# Substitutions in an antibody Fv against NusA

The antibody covered a largely polar surface of the probable transcription termination protein NusA from Candidatus Marsarchaeota. The site comprised a loop carrying a glutamate, a lysine-rich loop, and a loop with adjacent lysine and asparagine residues that led into a helix.

Target sequence: MRYIGLFESLTGASVKDCVQHGESLLFVVNPGNAGKAIGKRGSNIERVSKVLQKKVEVVEWADTLEDFVKSIFAPARILSVNLITNTDGSKRLIVVPHEEDQGLAIGKNGRNIQKARLLLKRYYDIEHVEIKSAKTLT

Starting Fv: VH: QVQLVQSGAEVKKPGASVKVSCKAFGYTFTDTAIHWVRQAPGQGLEWVGWINPDTGITNYAQKFQGRVTMTRDTSISTAYMELSRLRSDDTAVYYCARPGPLSDALLIWGQGTMVTVSS VL: DIQMTQSPSSVSASVGDRVTIACRASESIGNELNWYQQRPGKAPQLLIYAASSLQSGVPSRFSGSGSGTDFTLTINSLQPEDFATYYCQQDYDDRYTFGGGTKLEIK

The predicted pose of the binder on its target:
């Protein structure tokens, strides 16, 4: 299927990648394209979702791990991003959102953290993503 | 096609625990959250909580915090709800359910598991 | 937690009638309100999501409206199979809550 071409045609946004996220489609858009992809009041995402009969999500690509993590978890405010390599060589990422944004970072039904795990495994080979409270770290 | 199949009816005494299973068929189990909803005889629907099978993260209704534990075994596509320190007012049908692809509304429901708590 | 209040708790109506059921949230939930139908002894079935979006396979005589705190389910031209209990439910909060239900009975 050619979801990228359809998305670009409907929204005018430049797309880097399309990934299956559960039963939804996740579009990773090139920097500067999130506004086009989403549209005013989400109009473009809504239109694409109706055409595809699937829930549609958008994440803006960023060239560094920290900036990409902040993009993934937007609009949750991220205070820190810490990469840890375990003794067996696997990588783990500790993400600390603002105290008020911890629920937002996890997302309804845990879908936002699941999205983060999917994308960070895909682009950075990070096995685990963990949300920690700012209170726990002080 | 897509379906959730639950374990059979349970009869328990006050103070015991019950563990209800919910096996997923026809889709990738880790793709969506599993919710639990109960209904006492003649009463309305009461949301208990959800588990994300991919991450293991849970969220419980305040009323059940401290008494309910939701787990899953991804190798057999099965979610579990355990309710401890049972009381007679925990007598209910317990449903598992999952959201559909277009919304967070609960589209696919299990057949329900009757849990009876009596002396 | 967000409280959901349904009214009426029961309604008697005849085949062919138009029925409305109200649901009120204790705080604004935007359009994040769903409607379910439940027949005796059966699991609930989703009718409407996002306040007004009709679930695939649900007859067009069902419609939903409202936003914010006040929502309505309308059933036009009741059929025999529509006599059931109806629940509203919010998914605005990560902790879902249901209304108390409205039992629709044949007159």
């Amino acid at each position: 299927m050619r979801y990228i071409g359809l998305f670009e045609s409907l929204t005018g946004a430049s797309v880097k990648d399309c990934v299956q996220h559960g039963e939804s489609l996740l579009f990773v858009v090139n920097p500067g394209n999130a506004g086009k992809a989403i549209g005013k009041r989400g109009s473009n995402i809504e239109r694409v979702s109706k055409v595809l009969q699937k829930k549609v999500e958008v994440v803006e690509w960023a060239d560094t791990l920290e900036d990409f993590v902040k993009s993934i978890f937007a609009p949750a405010r991220i205070l820190s991003v810490n990469l840890i390599t375990n003794t067996d060589g696997s990588k783990r990422l500790i993400v600390v959102p603002h105290e008020e944004d911890q629920g937002l970072a996890i997302g309804k039904n845990g879908r936002n953290i699941q999205k983060a795990r999917l994308l960070l495994k895909r682009y950075y080979d990070i096995e685990h993503v963990e949300i920690k409270s700012a209170k726990t770290l002080t | 096609q897509v379906q959730l199949v639950q374990s059979g009816a349970e009869v328990k005494k006050p103070g015991a625990s019950v563990k209800v299973s919910c096996k997923a068929f026809g889709y990738t189990f880790t793709d969506t959250a599993i919710h639990w909803v109960r209904q006492a005889p003649g009463q309305g629907l009461e949301w208990v909580g959800w588990i994300n099978p991919d991450t293991g993260i849970t969220n419980y209704a305040q009323k059940f915090q401290g008494r309910v534990t939701m787990t899953r075994d991804t190798s057999i596509s099965t979610a579990y709800m355990e309710l401890s320190r049972l009381r007679s007012d925990d007598t209910a049908v317990y449903y598992c359910a999952r959201p559909g692809p277009l919304s967070d509304a609960l589209l696919i429901w299990g057949q329900g598991t009757m849990v009876t708590v009596s002396s | 937690d967000i409280q959901m209040t349904q009214s009426p708790s029961s309604v008697s109506a005849s085949v062919g009638d138009r029925v409305t059921i109200a649901c009120r949230a204790s705080e604004s939930i935007g359009n994040e309100l769903n409607w379910y139908q439940q027949r005796p002894g059966k699991a609930p079935q989703l009718l409407i999501y996002a306040a007004s979006s009709l679930q695939s396979g649900v007859p067009s005589r069902f419609s939903g409206s409202g936003s914010g705190t006040d929502f309505t389910l309308t059933i036009n031209s009741l059929q025999p199979e529509d006599f059931a209990t109806y629940y509203c439910q919010q998914d605005y909060d990560d902790r879902y809550t249901f209304g108390g239900g409205t039992k629709l009975e044949i007159k």

All structures and outcomes here came from computed predictions, and no affinity was measured. Numbering runs sequentially along each chain, and residues without a VH or VL label belong to the target. The starting Fv served as the first lead.

## Leucine in place of VL Tyr96

This substitution sharply lowered predicted affinity. The tyrosine had only grazed target Asn109, yet the mutant could not be placed reliably on NusA. So slight a contact did not explain the loss, though the ring may have supported the surrounding loops.

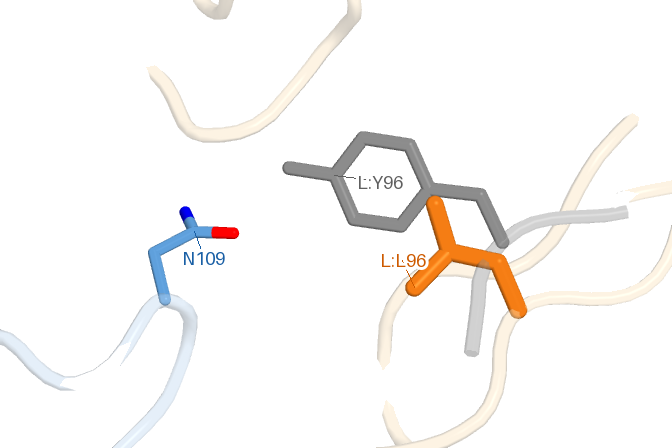
Leucine in place of VL Tyr96 beside target Asn109, with the old side chain gray, the new one orange and the target blue. The close-ups each come from a single predicted structure, whose polar contacts are dashed; the text follows the consensus of the predictions, so the two can differ.

## Leucine in place of VH Pro99

This mutant was predicted to be better able to bind, and it became the current lead. Proline had brushed target Glu23 and Asn109 from CDR-H3, whereas leucine packed against Asn109. The longer side chain probably filled space that the compact ring could not reach.

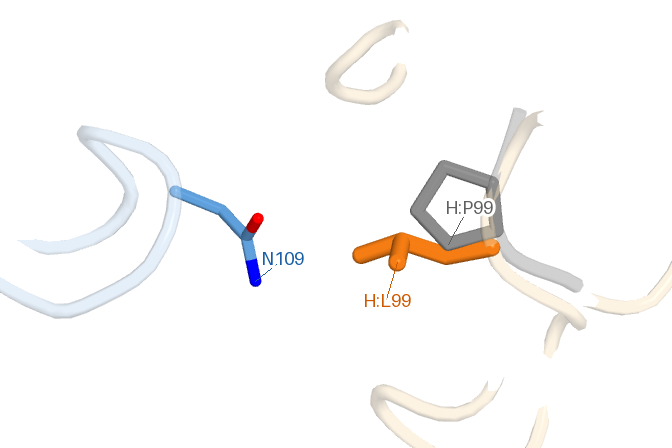
Leucine in place of VH Pro99, with target Asn109.

## Leucine in place of VH Tyr27, methionine in place of VL Asp91

Given these substitutions, the mutant was expected to fall far short of the current lead. VL Asp91 had held target Lys108 through a salt bridge and a backbone hydrogen bond, but neutral methionine hardly reached it. VH Leu27 lost the tyrosine's faint contact with Glu23, and packing against Gly22, Ile106 and Arg117 disappeared elsewhere. The missing charge pair was a plausible cause, although neither substitution was tested alone.

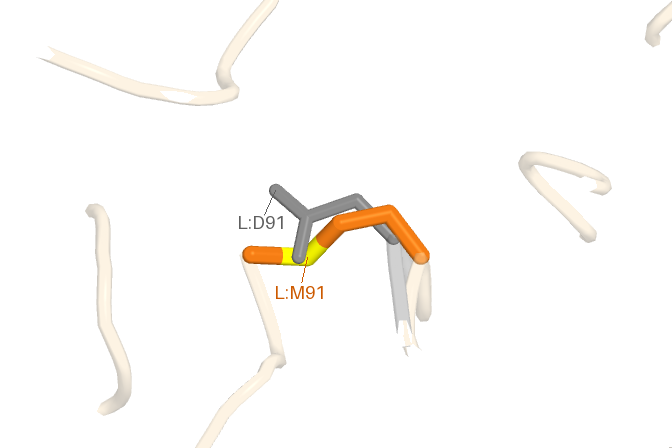
Methionine in place of VL Asp91, with the old binder laid onto the new pose.

## Glutamate in place of VL Asp93

In predicted binding, this was neither a gain nor a loss, and the current lead stayed. Aspartate had skimmed target Lys108, and glutamate made no lasting contact, suggesting that this CDR-L3 side chain contributed little.

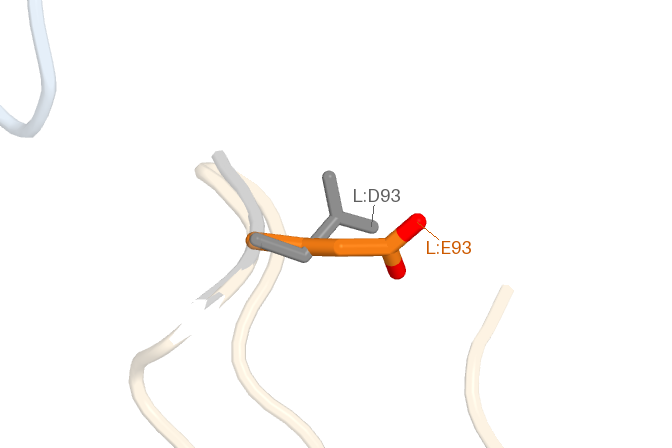
Glutamate in place of VL Asp93, with no target residue near enough to draw.

## Glutamate in place of VH Asp54, isoleucine in place of VH Thr55

Together these CDR-H2 substitutions raised predicted affinity, and both were carried forward. Glutamate kept the packing against target Gln114 and added a hydrogen bond to it, perhaps through its extra reach. Isoleucine lay against Ile113 and Arg117 as threonine had, but offered the helix more nonpolar surface. Either or both could have produced the gain.

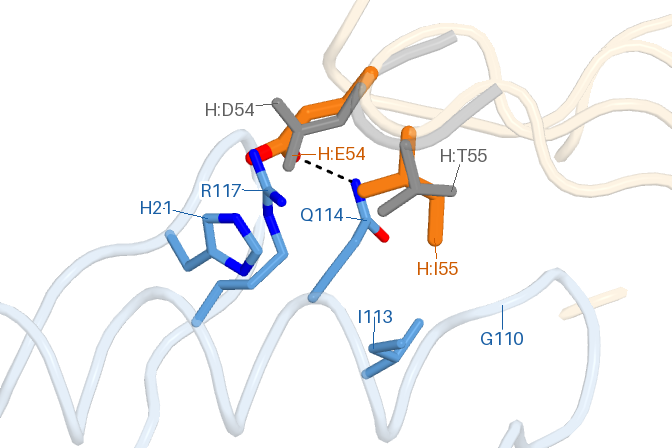
Glutamate in place of VH Asp54 and isoleucine in place of VH Thr55, with target Ile113, Gln114 and Arg117.

## Asparagine in place of VH Thr32, phenylalanine in place of VH Leu106, glycine in place of VH Leu107

The triple mutant was modelled as better able to bind and became the current lead. None of the old residues had contacted NusA steadily, and of the new ones only VH Asn32 did, lightly, at target Glu23.

Elsewhere, VH Gly100 gained a backbone hydrogen bond to target Lys55, and VL Asp94 settled against target Lys108. VH Leu99 lost its packing with target Asn109, and VH Asp104 its salt bridge to target Lys108. The benefit may have come indirectly from a shift in CDR-H3, and no single substitution could be credited.

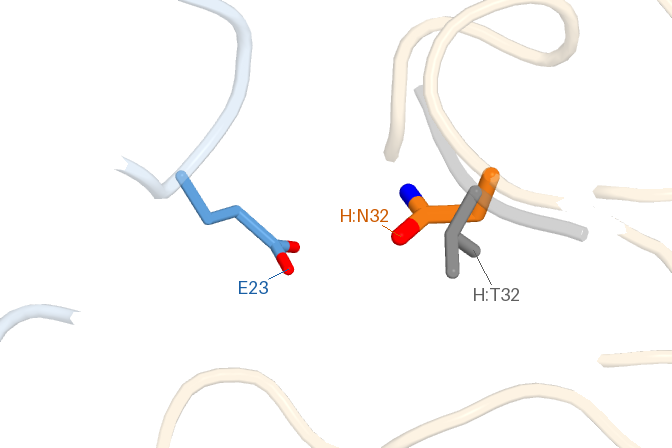
Asparagine in place of VH Thr32, with target Glu23.

## Methionine in place of VH Leu102

With methionine, the mutant was expected to roughly equal the current lead, which was retained. Both side chains rested against target Gln53 and Lys54, so either nonpolar residue seemed adequate there.

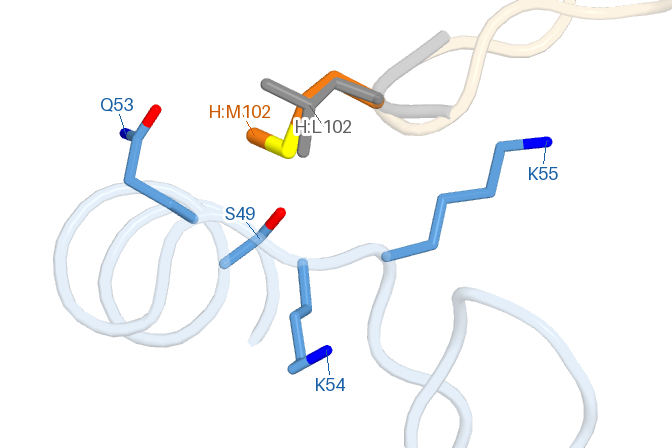
Methionine in place of VH Leu102, with target Ser49, Gln53, Lys54 and Lys55.

## Lysine in place of VH Gly100, glutamate in place of VL Asp94

For predicted binding, this pair was a large step backward. Lysine found no steady partner, and the glycine's backbone hydrogen bond to target Lys55 vanished. So did the salt bridge from VH Arg98 to target Glu23 and the backbone hydrogen bond from VH Thr30 to target Gln114. VL Glu94 stayed against target Lys108 and added a hydrogen bond to the Asn109 backbone, but this and other gains did not compensate. A long, positive side chain near Lys55 may have displaced CDR-H3.

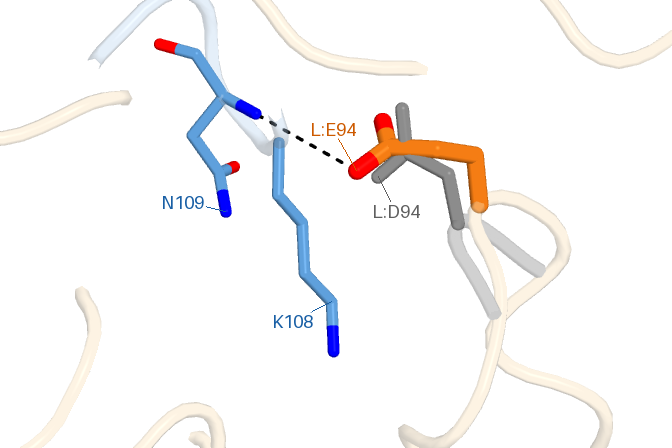
Glutamate in place of VL Asp94, with target Lys108 and Asn109.

## Serine in place of VH Asp31, arginine in place of VL Tyr92

These substitutions left predicted affinity about unchanged and were not kept. Serine traded the aspartate's packing against target Gly22 for glancing contacts with Gly22 and Gln114, while arginine, like tyrosine, only brushed Lys108. VH Ile55 gained packing against target Gln114. Both substituted positions appeared peripheral.

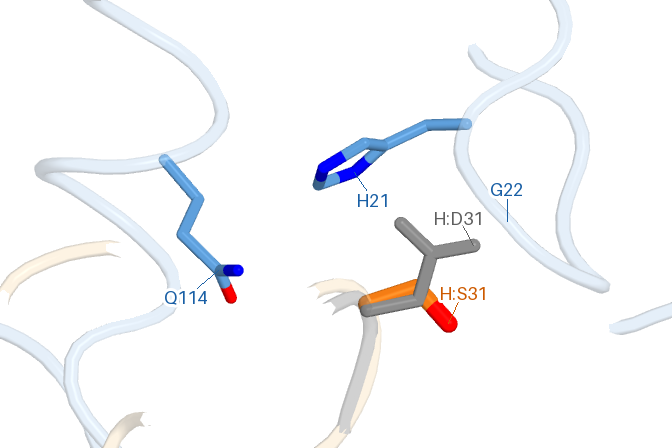
Serine in place of VH Asp31, with target His21, Gly22 and Gln114.

## Glycine in place of VH Asn52, tryptophan in place of VL Tyr92

This mutant was predicted to be much less able to bind. The asparagine had hydrogen-bonded to both target Gln114 and the backbone of Asn109, linking helix and loop. Glycine did neither, and tryptophan lost the tyrosine's slight contact with Lys108. Hydrogen bonds from VH Glu54 and VL Tyr96 also disappeared, despite some new packing elsewhere. Removal of the asparagine seemed the likelier cause.

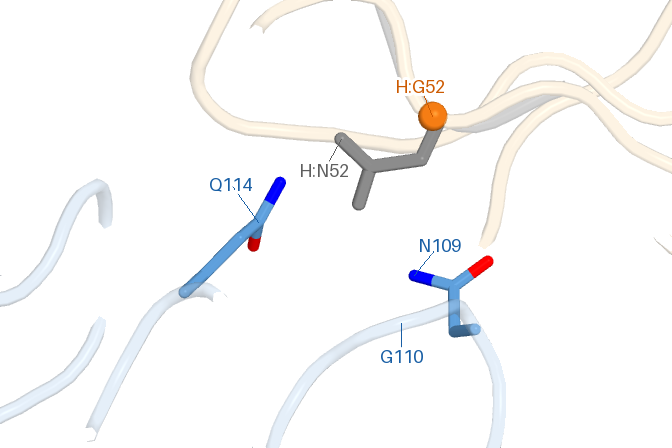
Glycine in place of VH Asn52, with target Asn109, Gly110 and Gln114.

## Arginine in place of VL Asp91, phenylalanine in place of VL Tyr96

Given this pair, binding was expected to fall well below that of the current lead, and no dependable complex emerged. In the lead, VL Asp91 made a backbone hydrogen bond with target Lys108, and VL Tyr96 hydrogen-bonded to target Asn109. Arginine may have repelled the lysine, while phenylalanine lacked the tyrosine's hydroxyl.

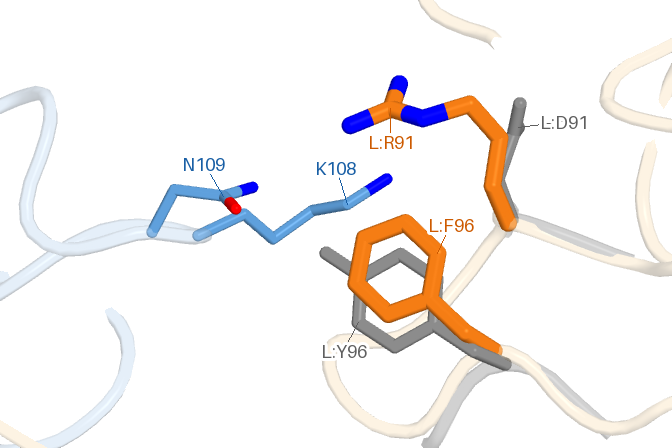
Arginine in place of VL Asp91 and phenylalanine in place of VL Tyr96, laid onto the earlier design's pose with target Lys108 and Asn109.

## Serine in place of VH His35, lysine in place of VH Arg98, lysine in place of VL Tyr92

In computed binding, these substitutions were a major setback. Histidine had hydrogen-bonded to target Asn109, arginine had formed a salt bridge with Glu23, and tyrosine had grazed Lys108. The mutant's placement was too uncertain to read new contacts. Serine may have been too short, and lysine kept the arginine's charge without its broad hydrogen-bonding group.

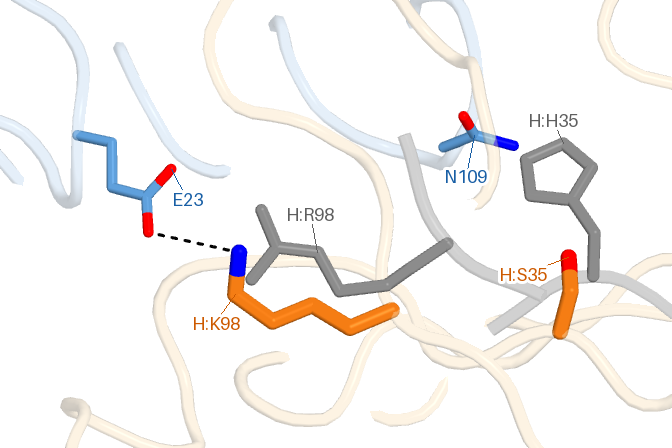
Lysine in place of VH Arg98 and serine in place of VH His35, with target Glu23 and Asn109.

## Tryptophan in place of VH Asn52, valine in place of VH Glu54

These substitutions greatly reduced predicted affinity and left the binding mode unresolved. In the current lead, both residues hydrogen-bonded to target Gln114, the asparagine also held the Asn109 backbone, and the glutamate formed a salt bridge with Arg117. A bulky ring and a short nonpolar side chain probably could not reproduce that network.

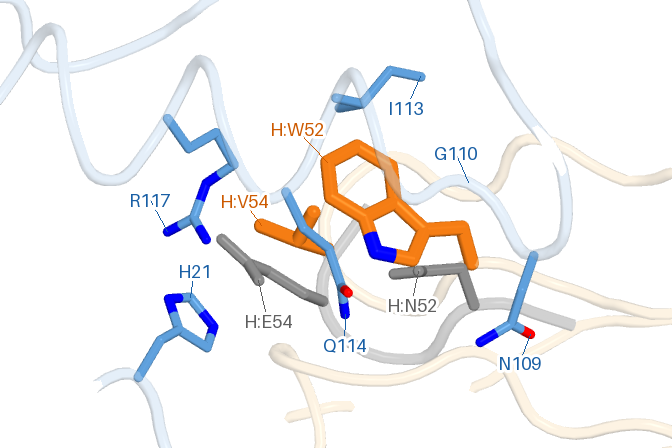
Tryptophan in place of VH Asn52 and valine in place of VH Glu54, with target Asn109, Gln114 and Arg117.

## Arginine in place of VH Asn32, glutamate in place of VH Gly100

The modelled mutant was far less able to bind. Arginine brushed target Ser24 instead of Glu23, and glutamate lost the glycine's bond to Lys55 without finding a partner. VH Ser103 also lost its backbone hydrogen bond to target Lys55, and the salt bridges of VH Arg98 and VL Glu32 broke. Mutants with either charge at VH position 100 had now fared poorly, suggesting a need for glycine's size or flexibility, though each carried a second substitution.

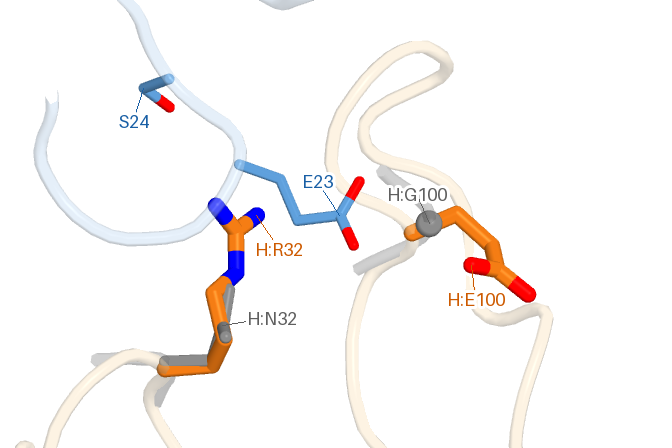
Arginine in place of VH Asn32 and glutamate in place of VH Gly100, with target Glu23 and Ser24.

## Glutamate in place of VH Leu99, tyrosine in place of VH Leu102, valine in place of VL Asp93

This mutant was expected to trail the current lead by a wide margin, and it gave no trustworthy bound structure. VH Leu99 had lightly touched target Lys55 and Asn109, VH Leu102 had packed against target Gln53 and Lys54, and VL Asp93 had skimmed target Lys108. A partly buried charge or an oversized ring could have disturbed CDR-H3, but the contacts did not settle the cause.

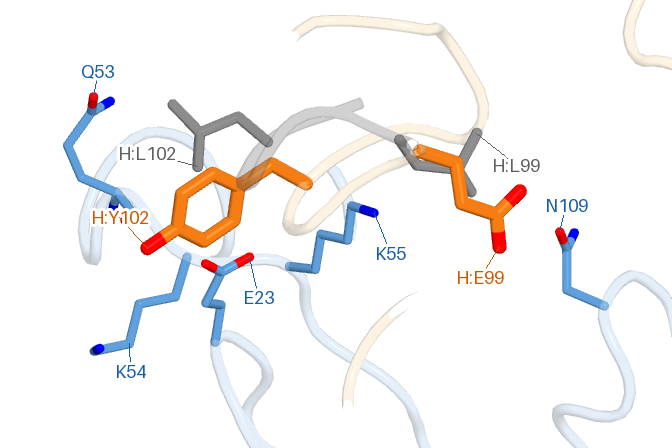
Tyrosine in place of VH Leu102 and glutamate in place of VH Leu99, laid onto the earlier design's pose with target Glu23, Gln53, Lys54, Lys55 and Asn109.

## Aspartate in place of VH Glu54, alanine in place of VH Leu99, tyrosine in place of VL Asp91

In predicted binding, this was a long step back, with no reliable placement on NusA. The substitutions shortened the side chain that reached target Gln114 and Arg117, trimmed the leucine beside Lys55 and Asn109, and removed an acid near Lys108. Earlier leads had docked with VH Asp54, so the other two substitutions seemed more suspect.

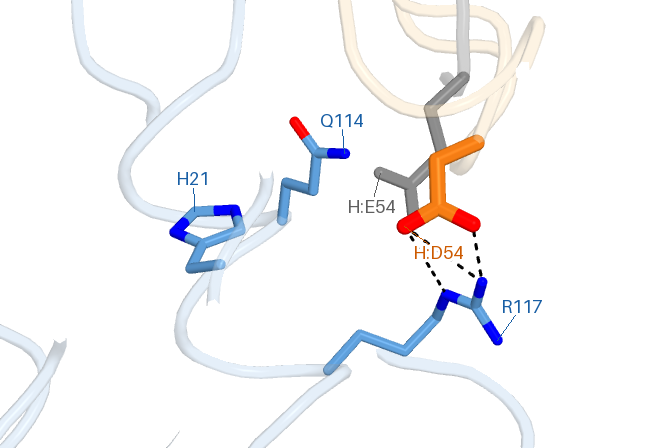
Aspartate in place of VH Glu54, with target His21, Gln114 and Arg117.

## The resulting design and what NusA favored

The best design was the lead established by the sixth mutant, predicted to bind far better than the start and with a confidently modelled interface. It carried VH Asn32, VH Glu54, VH Ile55, VH Leu99, VH Phe106 and VH Gly107, with VL unchanged.

Final Fv: VH: QVQLVQSGAEVKKPGASVKVSCKAFGYTFTDNAIHWVRQAPGQGLEWVGWINPEIGITNYAQKFQGRVTMTRDTSISTAYMELSRLRSDDTAVYYCARLGPLSDAFGIWGQGTMVTVSS VL: DIQMTQSPSSVSASVGDRVTIACRASESIGNELNWYQQRPGKAPQLLIYAASSLQSGVPSRFSGSGSGTDFTLTINSLQPEDFATYYCQQDYDDRYTFGGGTKLEIK

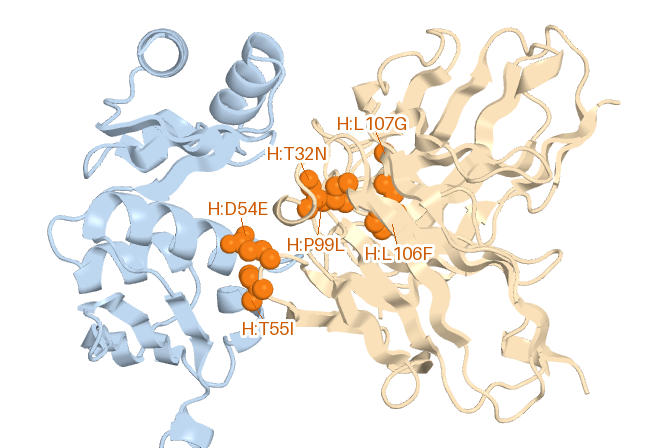
The final complex, with the target pale blue, the binder pale orange and side chains that differ from the start as orange spheres.

The predictions favored surrounding target Asn109 with hydrogen bonds from VH His35, VH Asn52 and VL Tyr96, backed by packing from VH Ala33 and VH Trp50, with VH Leu99 nearby. Target Lys108 was suited by the acidic neighbors VL Glu32, VL Asp91 and VL Asp94. Along the helix, the preferred combination was a long acid at VH position 54 for target Gln114 and Arg117, and a nonpolar branch at VH position 55 for target Ile113.

In CDR-H3, the models favored VH Arg98 opposite target Glu23, VH Gly100 and VH Asp104 at target Lys55, and leucine or methionine at VH position 102. They disfavored mutants that replaced VL Tyr96, removed the acid of VL Asp91, disrupted the hydrogen bonds of VH Asn52, or put a charge at VH position 99 or 100. Only the first of these warnings rested on a substitution tested alone.